Student: How does a binder grip a helical surface where greasy side chains lie among charged ones? The target is a lysozyme inhibitor LprI-like N-terminal domain-containing protein from Methylobacteriaceae.

Target: MRTLFLALALSLAAASPAAAASFACAKAETPDEKTICDTRALNDLDVEMAVRFDILKDLLPMGNRTKMQDDQEAWLKDRRACGADVACLTAAYEGRLKVLRGVLSEFAKQGGQ

Starting 72-residue minibinder: EEEEEEIEFYREMFLEAFENFMRKVYEHSKDDGDERTLEKKRRNAQELFEEFEEIVREELEEEEEEEEEEDE

The two are predicted to dock like this:
Amino acid sequence: MRTLFLALALSLAAASPAAAASFACAKAETPDEKTICDTRALNDLDVEMAVRFDILKDLLPMGNRTKMQDDQEAWLKDRRACGADVACLTAAYEGRLKVLRGVLSEFAKQGGQ
Amino acid sequence: EEEEEEIEFYREMFLEAFENFMRKVYEHSKDDGDERTLEKKRRNAQELFEEFEEIVREELEEEEEEEEEEDE
């Protein structure tokens, strides 16, 4: 079957060497960032969120990808507003992961239609 | 068979995104060298792929149940 070239490809390339999770802990500047780095459970949530965000962003069409980036930027402002409050930060990450699980679910269900 | 071909197409898209992510992770680890962080990222990426597979499998099972109509 001749393959349809759906728009593979432009999306290249976040060539930027980003920090390991969403930021490098050596560069932590704000109270939320420092608290995340000092709290193992928050660090683990941050890594999980960042991994899911990066992979899912590559899967999505250009318009959805832009929305994911905008939503991430807005979410980061919400996270920063938590300051050093561990409970607030935990809830922020859990809420973001729920959203990202919904993105995965929508992508996976397209294959079942 | 058409459903299996479509699922394989989406699976291949996922694997490509997974490979792109892992390539970036390995390049960052050459600069910062933290093997614990590298392994944590690898594990999380694998878990995401396993969740994708689970969702696809559950969707296929639901479709099979709906196609089996029983009046009894």
């Amino acid at each position: 079957m001749r393959t349809l070239f759906l728009a593979l490809a432009l999306s290249l390339a976040a060539a930027s060497p980003a920090a390991a999770a969403s930021f490098a802990c050596a560069k932590a500047e704000t109270p939320d960032e420092k608290t995340i780095c000092d709290t193992r459970a928050l660090n683990d949530l941050d890594v999980e969120m960042a991994v899911r965000f990066d992979i899912l962003k590559d899967l999505l069409p250009m318009g959805n990808r832009t929305k994911m980036q905008d939503d991430q930027e807005a979410w980061l402002k919400d996270r920063r507003a938590c300051g050093a409050d561990v409970a607030c930060l935990t809830a922020a990450y859990e809420g973001r992961l729920k959203v990202l699980r919904g993105v995965l679910s929508e992508f996976a269900k397209q294959g079942g239609q | 068979e058409e459903e299996e071909e479509e699922i394989e197409f989406y699976r291949e898209m996922f694997l490509e995104a997974f490979e792109n992510f892992m390539r970036k992770v390995y390049e960052h680890s050459k600069d910062d060298g933290d093997e614990r962080t590298l392994e944590k990222k690898r594990r999380n990426a694998q878990e995401l792929f396993e969740e994708f597979e689970e969702i696809v499998r559950e969707e296929l099972e639901e479709e099979e149940e709906e196609e089996e109509e029983e009046d009894e």

Tutor: It must cover the nonpolar patches without stranding charges away from water. All structures and outcomes here are predictions, with no binding measured. Each trial mutates the incumbent, the best binder so far.

Student: Are Y10→H and N44→I tolerated without losing affinity?

Tutor: No, predicted affinity falls. In the binder's first helix, H10 hydrogen-bonds to target G111's backbone but loses tyrosine's contact with Q110. In its second, I44 adds target V47. Either mutation could be responsible.

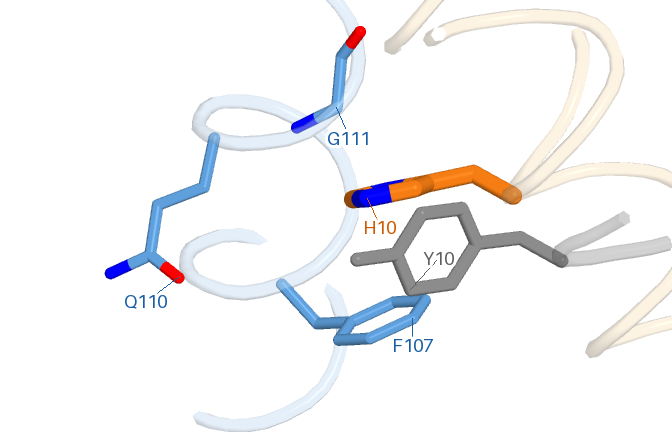
Y10→H, old side chain gray and new orange, with target F107, Q110 and G111 in blue. Dashes in these pictures mark polar contacts in a single prediction; the description keeps to bonds found in a majority of the models.

Student: What do E6→R and F52→Y do to binding?

Tutor: Improvement, as predicted, so both enter the incumbent. Binder E6 only grazed the target, whereas R6 lies against its G111 and Q113. Y52 keeps phenylalanine's target partners, L104, F107 and A108. Arginine's reach may help, but the credit is shared.

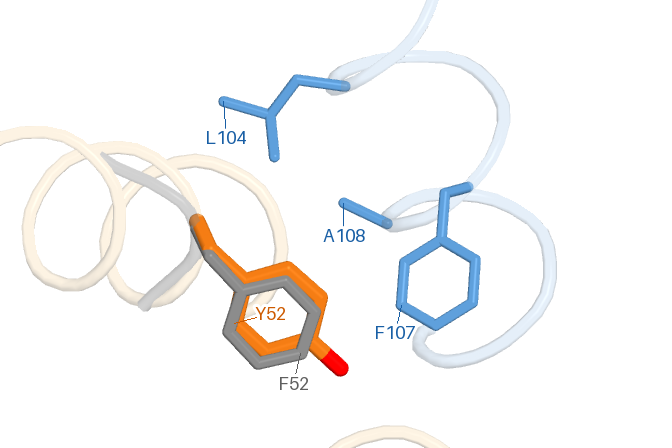
F52→Y beside target L104, F107 and A108.

Student: Does A17→Q with F21→A outperform the incumbent?

Tutor: No, it is predicted to underperform badly, with no reliable placement. Binder A17 sat by target L59, and F21 covered target V51, D54 and I55. Removing the ring probably uncovers that patch, though glutamine could also crowd its neighbours.

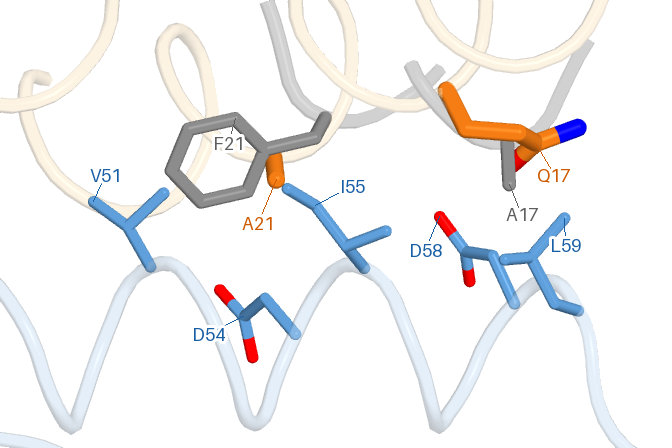
A17→Q and F21→A with target V51, D54, I55, D58 and L59.

Student: Y10→N and K41→R: keep or toss?

Tutor: Toss; modelled binding worsens. Binder N10 loses target Q110, as histidine did, while R41 retains target V51 but loses A21.

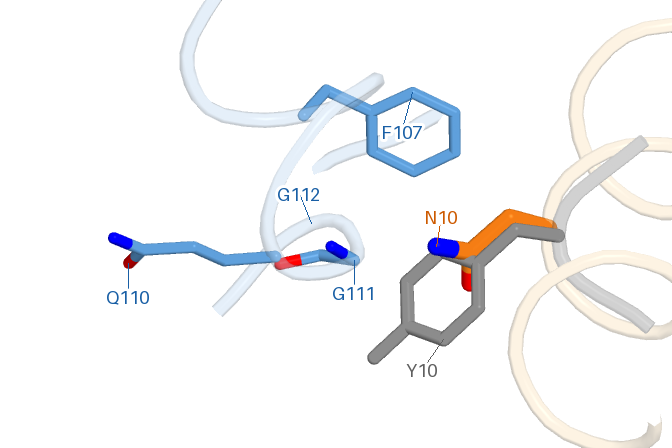
Y10→N near target F107, Q110 and G111.

Student: Does affinity survive I7→F and T37→L?

Tutor: Yes, it is even predicted to improve, and both are carried forward. Binder I7 skimmed target G111 and G112; F7 rests against them, plausibly because glycines leave backbone open to a flat ring. L37, like threonine, makes only glancing contact, and binder I55 gains target K109. Neither mutation is tested alone.

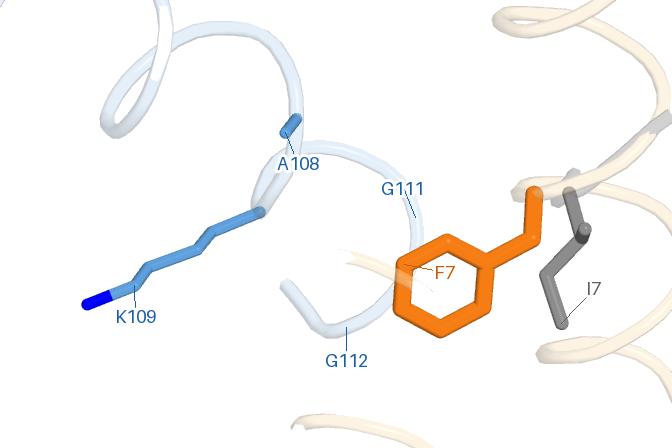
I7→F beside target G111 and G112.

Student: A verdict on F14→Q with V56→A?

Tutor: Decline, and a steep one in the prediction. Binder Q14 keeps target F107 but loses L59, and A56 hardly reaches target A108. The binder shifts, pulling its R6 and F7 off target G111. Both mutations remove nonpolar bulk that probably seats the helices.

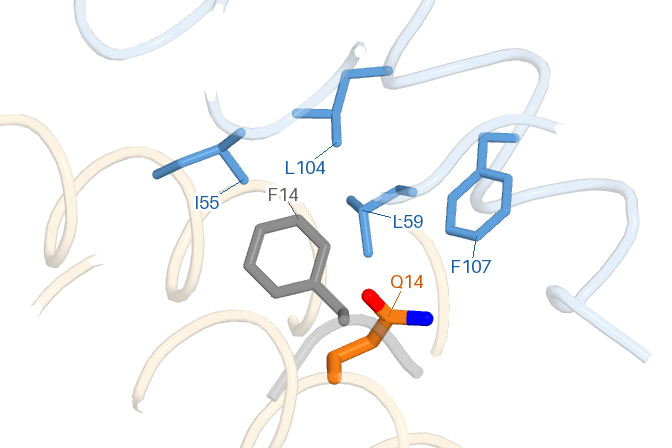
F14→Q with target I55, L59, L104 and F107.

Student: Is it correct that F7→M with K41→R beats the incumbent?

Tutor: Incorrect; its predicted binding is weaker. Binder M7 merely brushes target G111, and R6 loses its hydrogen bond to that residue's backbone. R41 meets target V51 as lysine did, so the missing ring is the likelier cause.

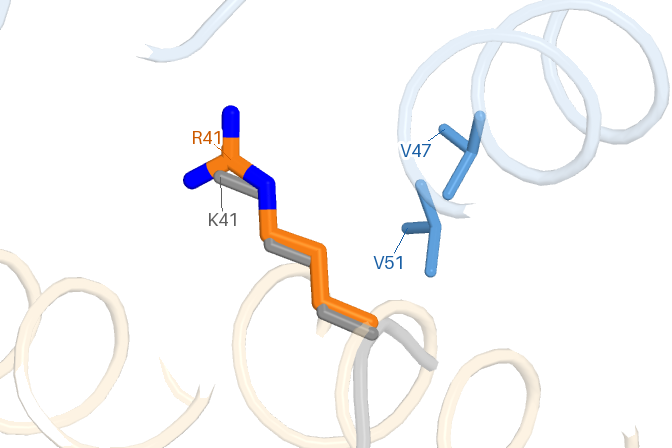
K41→R near target V47 and V51, with the old binder laid onto the new pose.

Student: Keep or toss E51→D and E63→L?

Tutor: Either; predicted binding is about the same, so the incumbent stays. The binder's shorter D51 still forms a salt bridge with target R52, and position 63 remains at the fringe of target G112.

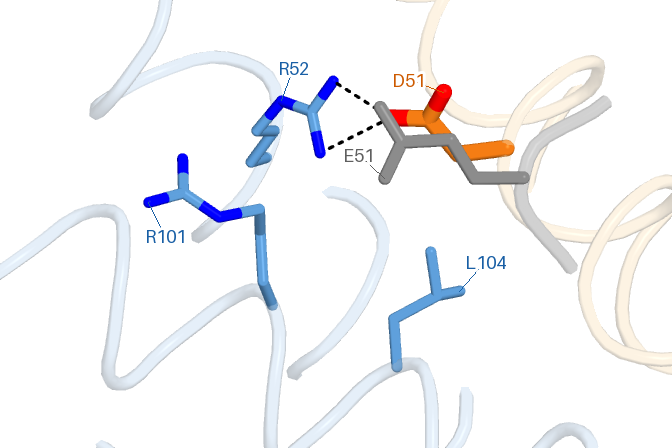
E51→D with target R52, R101 and L104.

Student: Are F7→L and N44→A tolerated?

Tutor: No, computed affinity drops. Binder L7 loses target G112, and A44 loses target E48. Binder R6 moves its hydrogen bond from target G111 to Q110, while binder E47 approaches target E48, a potentially repulsive pairing.

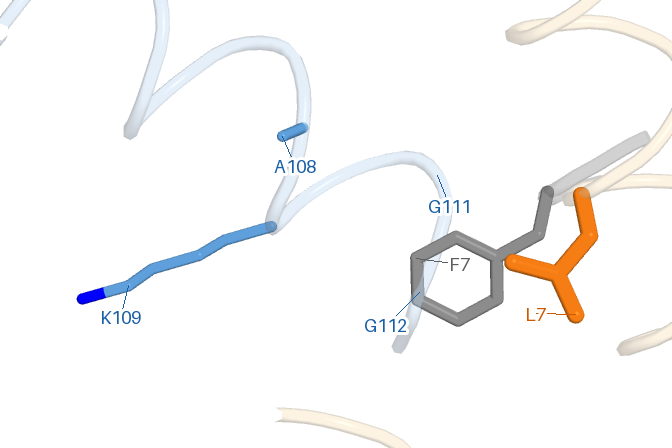
F7→L beside target G111 and G112.

Student: Sum up Y10→A with M13→R.

Tutor: A predicted decline. Binder A10 loses target Q110. R13 trades methionine's contact with target F107 for backbone hydrogen bonds to L59 and G112. These apparently fail to compensate, and binder R6's hydrogen bond goes too.

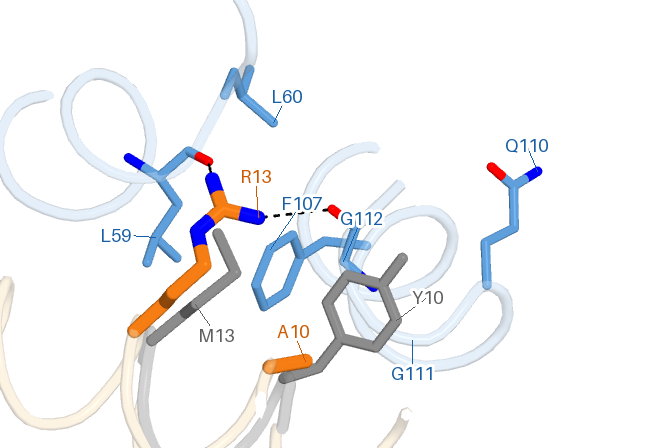
Y10→A and M13→R with target L59, F107, Q110, G111 and G112.

Student: Does F21→R with L37→F outperform the incumbent?

Tutor: No, the prediction is far worse, and the binder finds no convincing position. Its L37 was peripheral, near target A19, A20 and V47, so I suspect the charge replacing F21 over target V51 and I55.

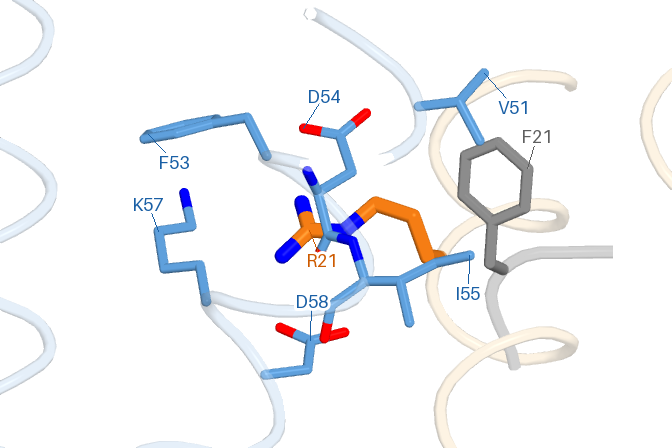
F21→R near target V51, D54 and I55, with the variant laid onto the earlier pose.

Student: F21→I and I55→E: keep or toss?

Tutor: Toss; predicted binding worsens sharply, leaving the docking uncertain. Binder I55 lay along target L104, S105, A108 and K109, where burying glutamate would be costly. Isoleucine at binder 21 stays greasy but may cover less than the ring.

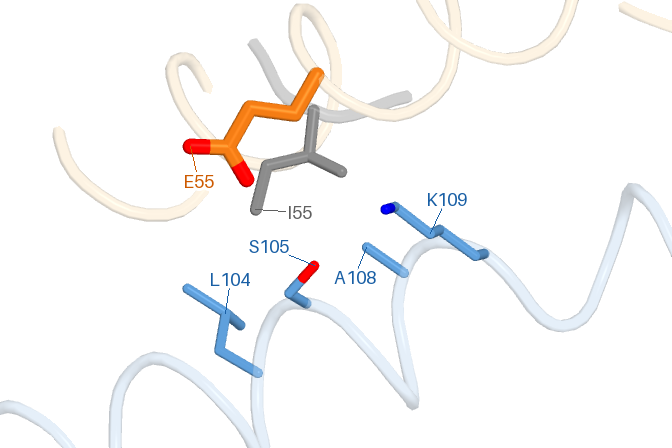
I55→E by target L104, S105, A108 and K109, with the variant laid onto the earlier pose.

Student: Can the binder take F7→M and L48→W without losing affinity?

Tutor: No, the predicted loss is large. Binder W48 keeps leucine's target partners, R52, I55 and L104, adding L56, R101 and a hydrogen bond to R52's backbone. Yet M7 loses steady contact, and binder F14, I55 and V56 lose target F107, K109 and A108, respectively. Tryptophan may wedge the surfaces apart.

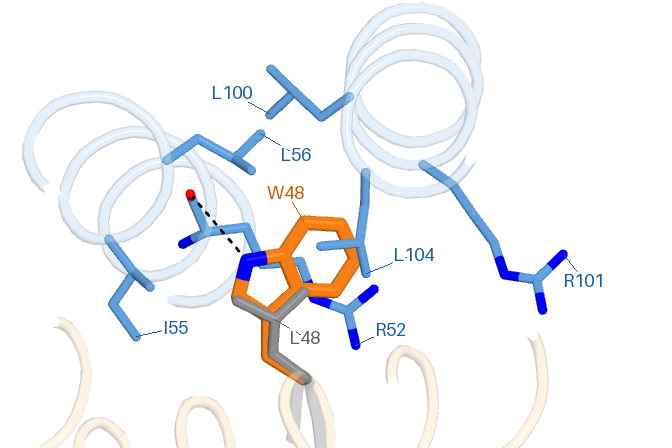
L48→W among target R52, I55, L56, R101 and L104.

Student: Your word for F21→N with Y52→W?

Tutor: Decline, predicted to be severe. Binder N21 retains only target I55, giving up V51 and D54. W52 keeps tyrosine's partners, but binder Y10 loses target Q110 and M13 loses target F107. Both the missing ring and the enlarged one could contribute.

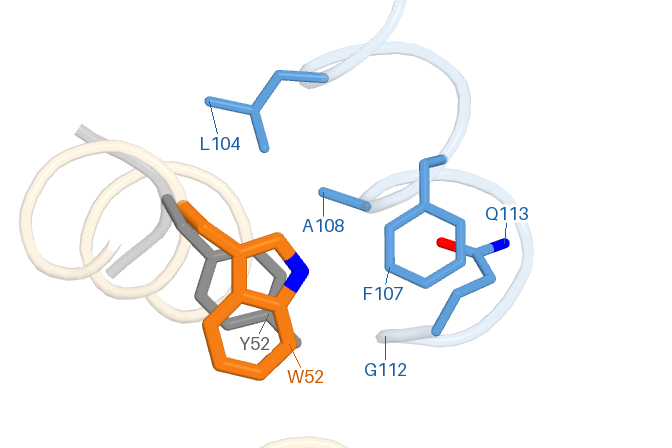
Y52→W beside target L104, F107 and A108.

Student: Is Y10→L with R11→L better than the incumbent?

Tutor: No, it underperforms in the model. Binder position 11 has no lasting target contact either way. L10 loses target F107 and Q110, and binder R6 and F7 leave target G111. Greasiness alone seems unable to replace tyrosine.

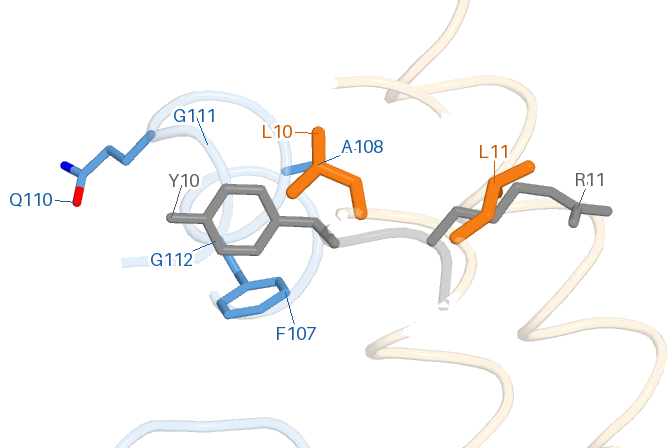
Y10→L and R11→L near target F107, Q110 and G111.

Student: Keep or toss E59→Q and E63→N?

Tutor: Either; expected binding is essentially unaffected, and the incumbent stands. Binder Q59 gives up the salt bridge to target K109, and N63 drifts from target G112. That bridge seems dispensable, perhaps because water competes for it.

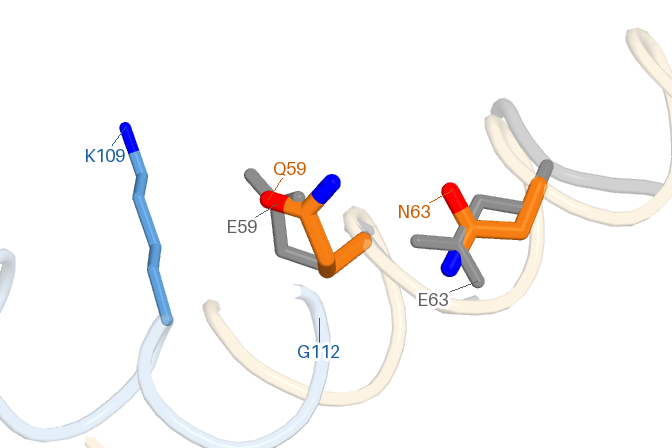
E59→Q and E63→N with target K109 and G112.

Student: Are F21→R and E51→D tolerated?

Tutor: No, predicted affinity plunges, with no dependable binding arrangement. Binder D51 previously kept its bridge to target R52 without evident harm, which points to arginine replacing F21 over the target's nonpolar V51 and I55.

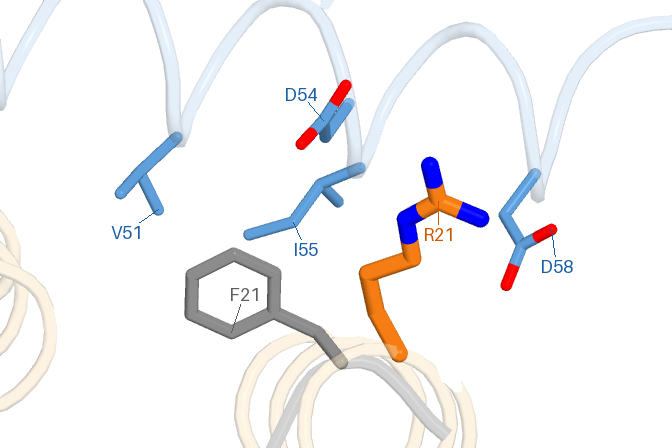
F21→R with target V51, D54, I55 and D58.

Student: A verdict on R6→L with K41→P?

Tutor: Decline, a large predicted one. Binder L6 still touches target G111, but its side chain cannot hydrogen-bond. P41 loosens the contact with target V51, and proline, lacking a backbone NH, may disrupt the second helix.

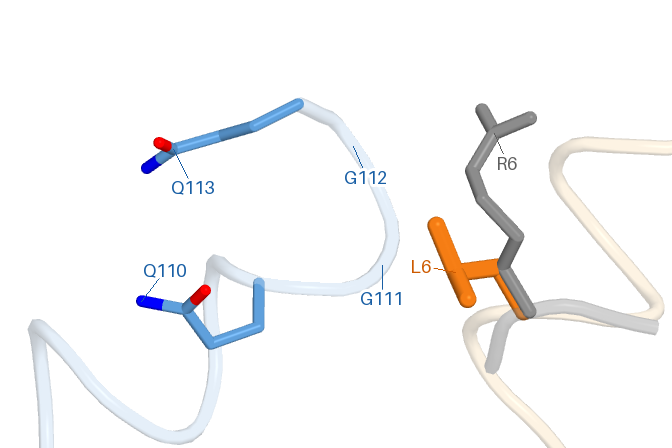
R6→L near target Q110, G111 and G112.

Student: Does L37→E with A45→V outperform the incumbent?

Tutor: No, it is predicted to fall far short, without a trustworthy pose. Binder L37 only skirted target A19, A20 and V47, and A45 skirted target V51 and I55. Such light contacts don't explain the collapse, though branched valine might crowd the interface.

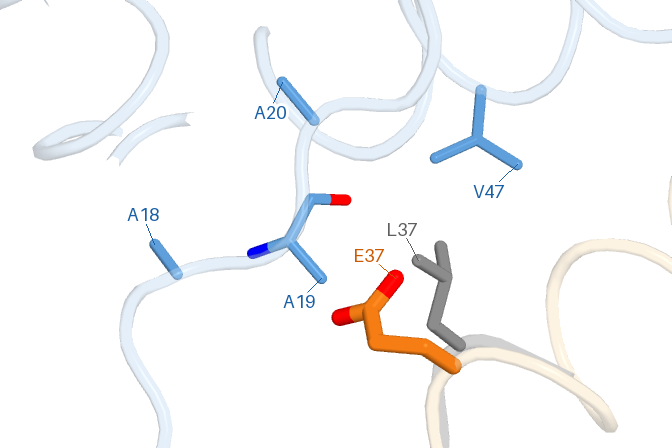
L37→E near target A19, A20 and V47, with the variant laid onto the earlier pose.

Student: Which design is best overall?

Tutor: The one carrying E6→R, I7→F, T37→L and F52→Y. It is predicted to bind far better than the start, with a confidently modelled interface.

Final binder: EEEEERFEFYREMFLEAFENFMRKVYEHSKDDGDERLLEKKRRNAQELFEEYEEIVREELEEEEEEEEEEDE

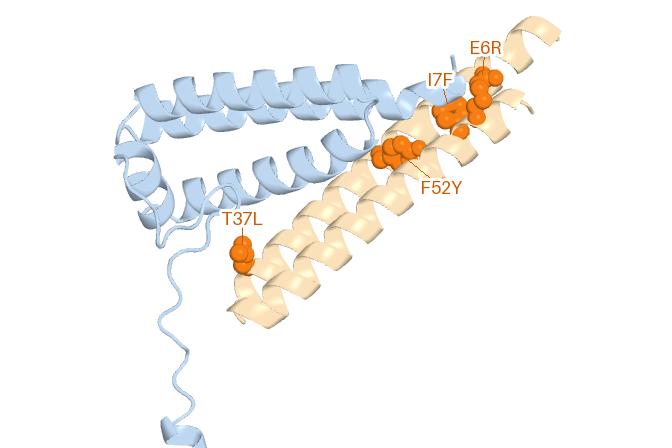
The final complex, target pale blue and binder pale orange, with side chains changed from the start as orange spheres.

Student: So what does this target want?

Tutor: The predictions favor aromatic rings along the binder's first helix: F21 over target V51 and I55, F14 between target L59 and F107, Y10 against target F107 and Q110, and F7 on target G111 and G112, with R6 hydrogen-bonding to the backbone nearby. On the second helix, they favor moderately sized nonpolar L48, I55 and V56, plus Y52, along the target's L104 to A108 face. Binder E51 can be shortened, and 59 and 63 accept neutral replacements.

They disfavor replacing those first-helix rings, putting charge at binder 21 or 55, tryptophan at 48 or 52, and proline within the helix. Because the mutations come in pairs, these individual preferences remain inferences.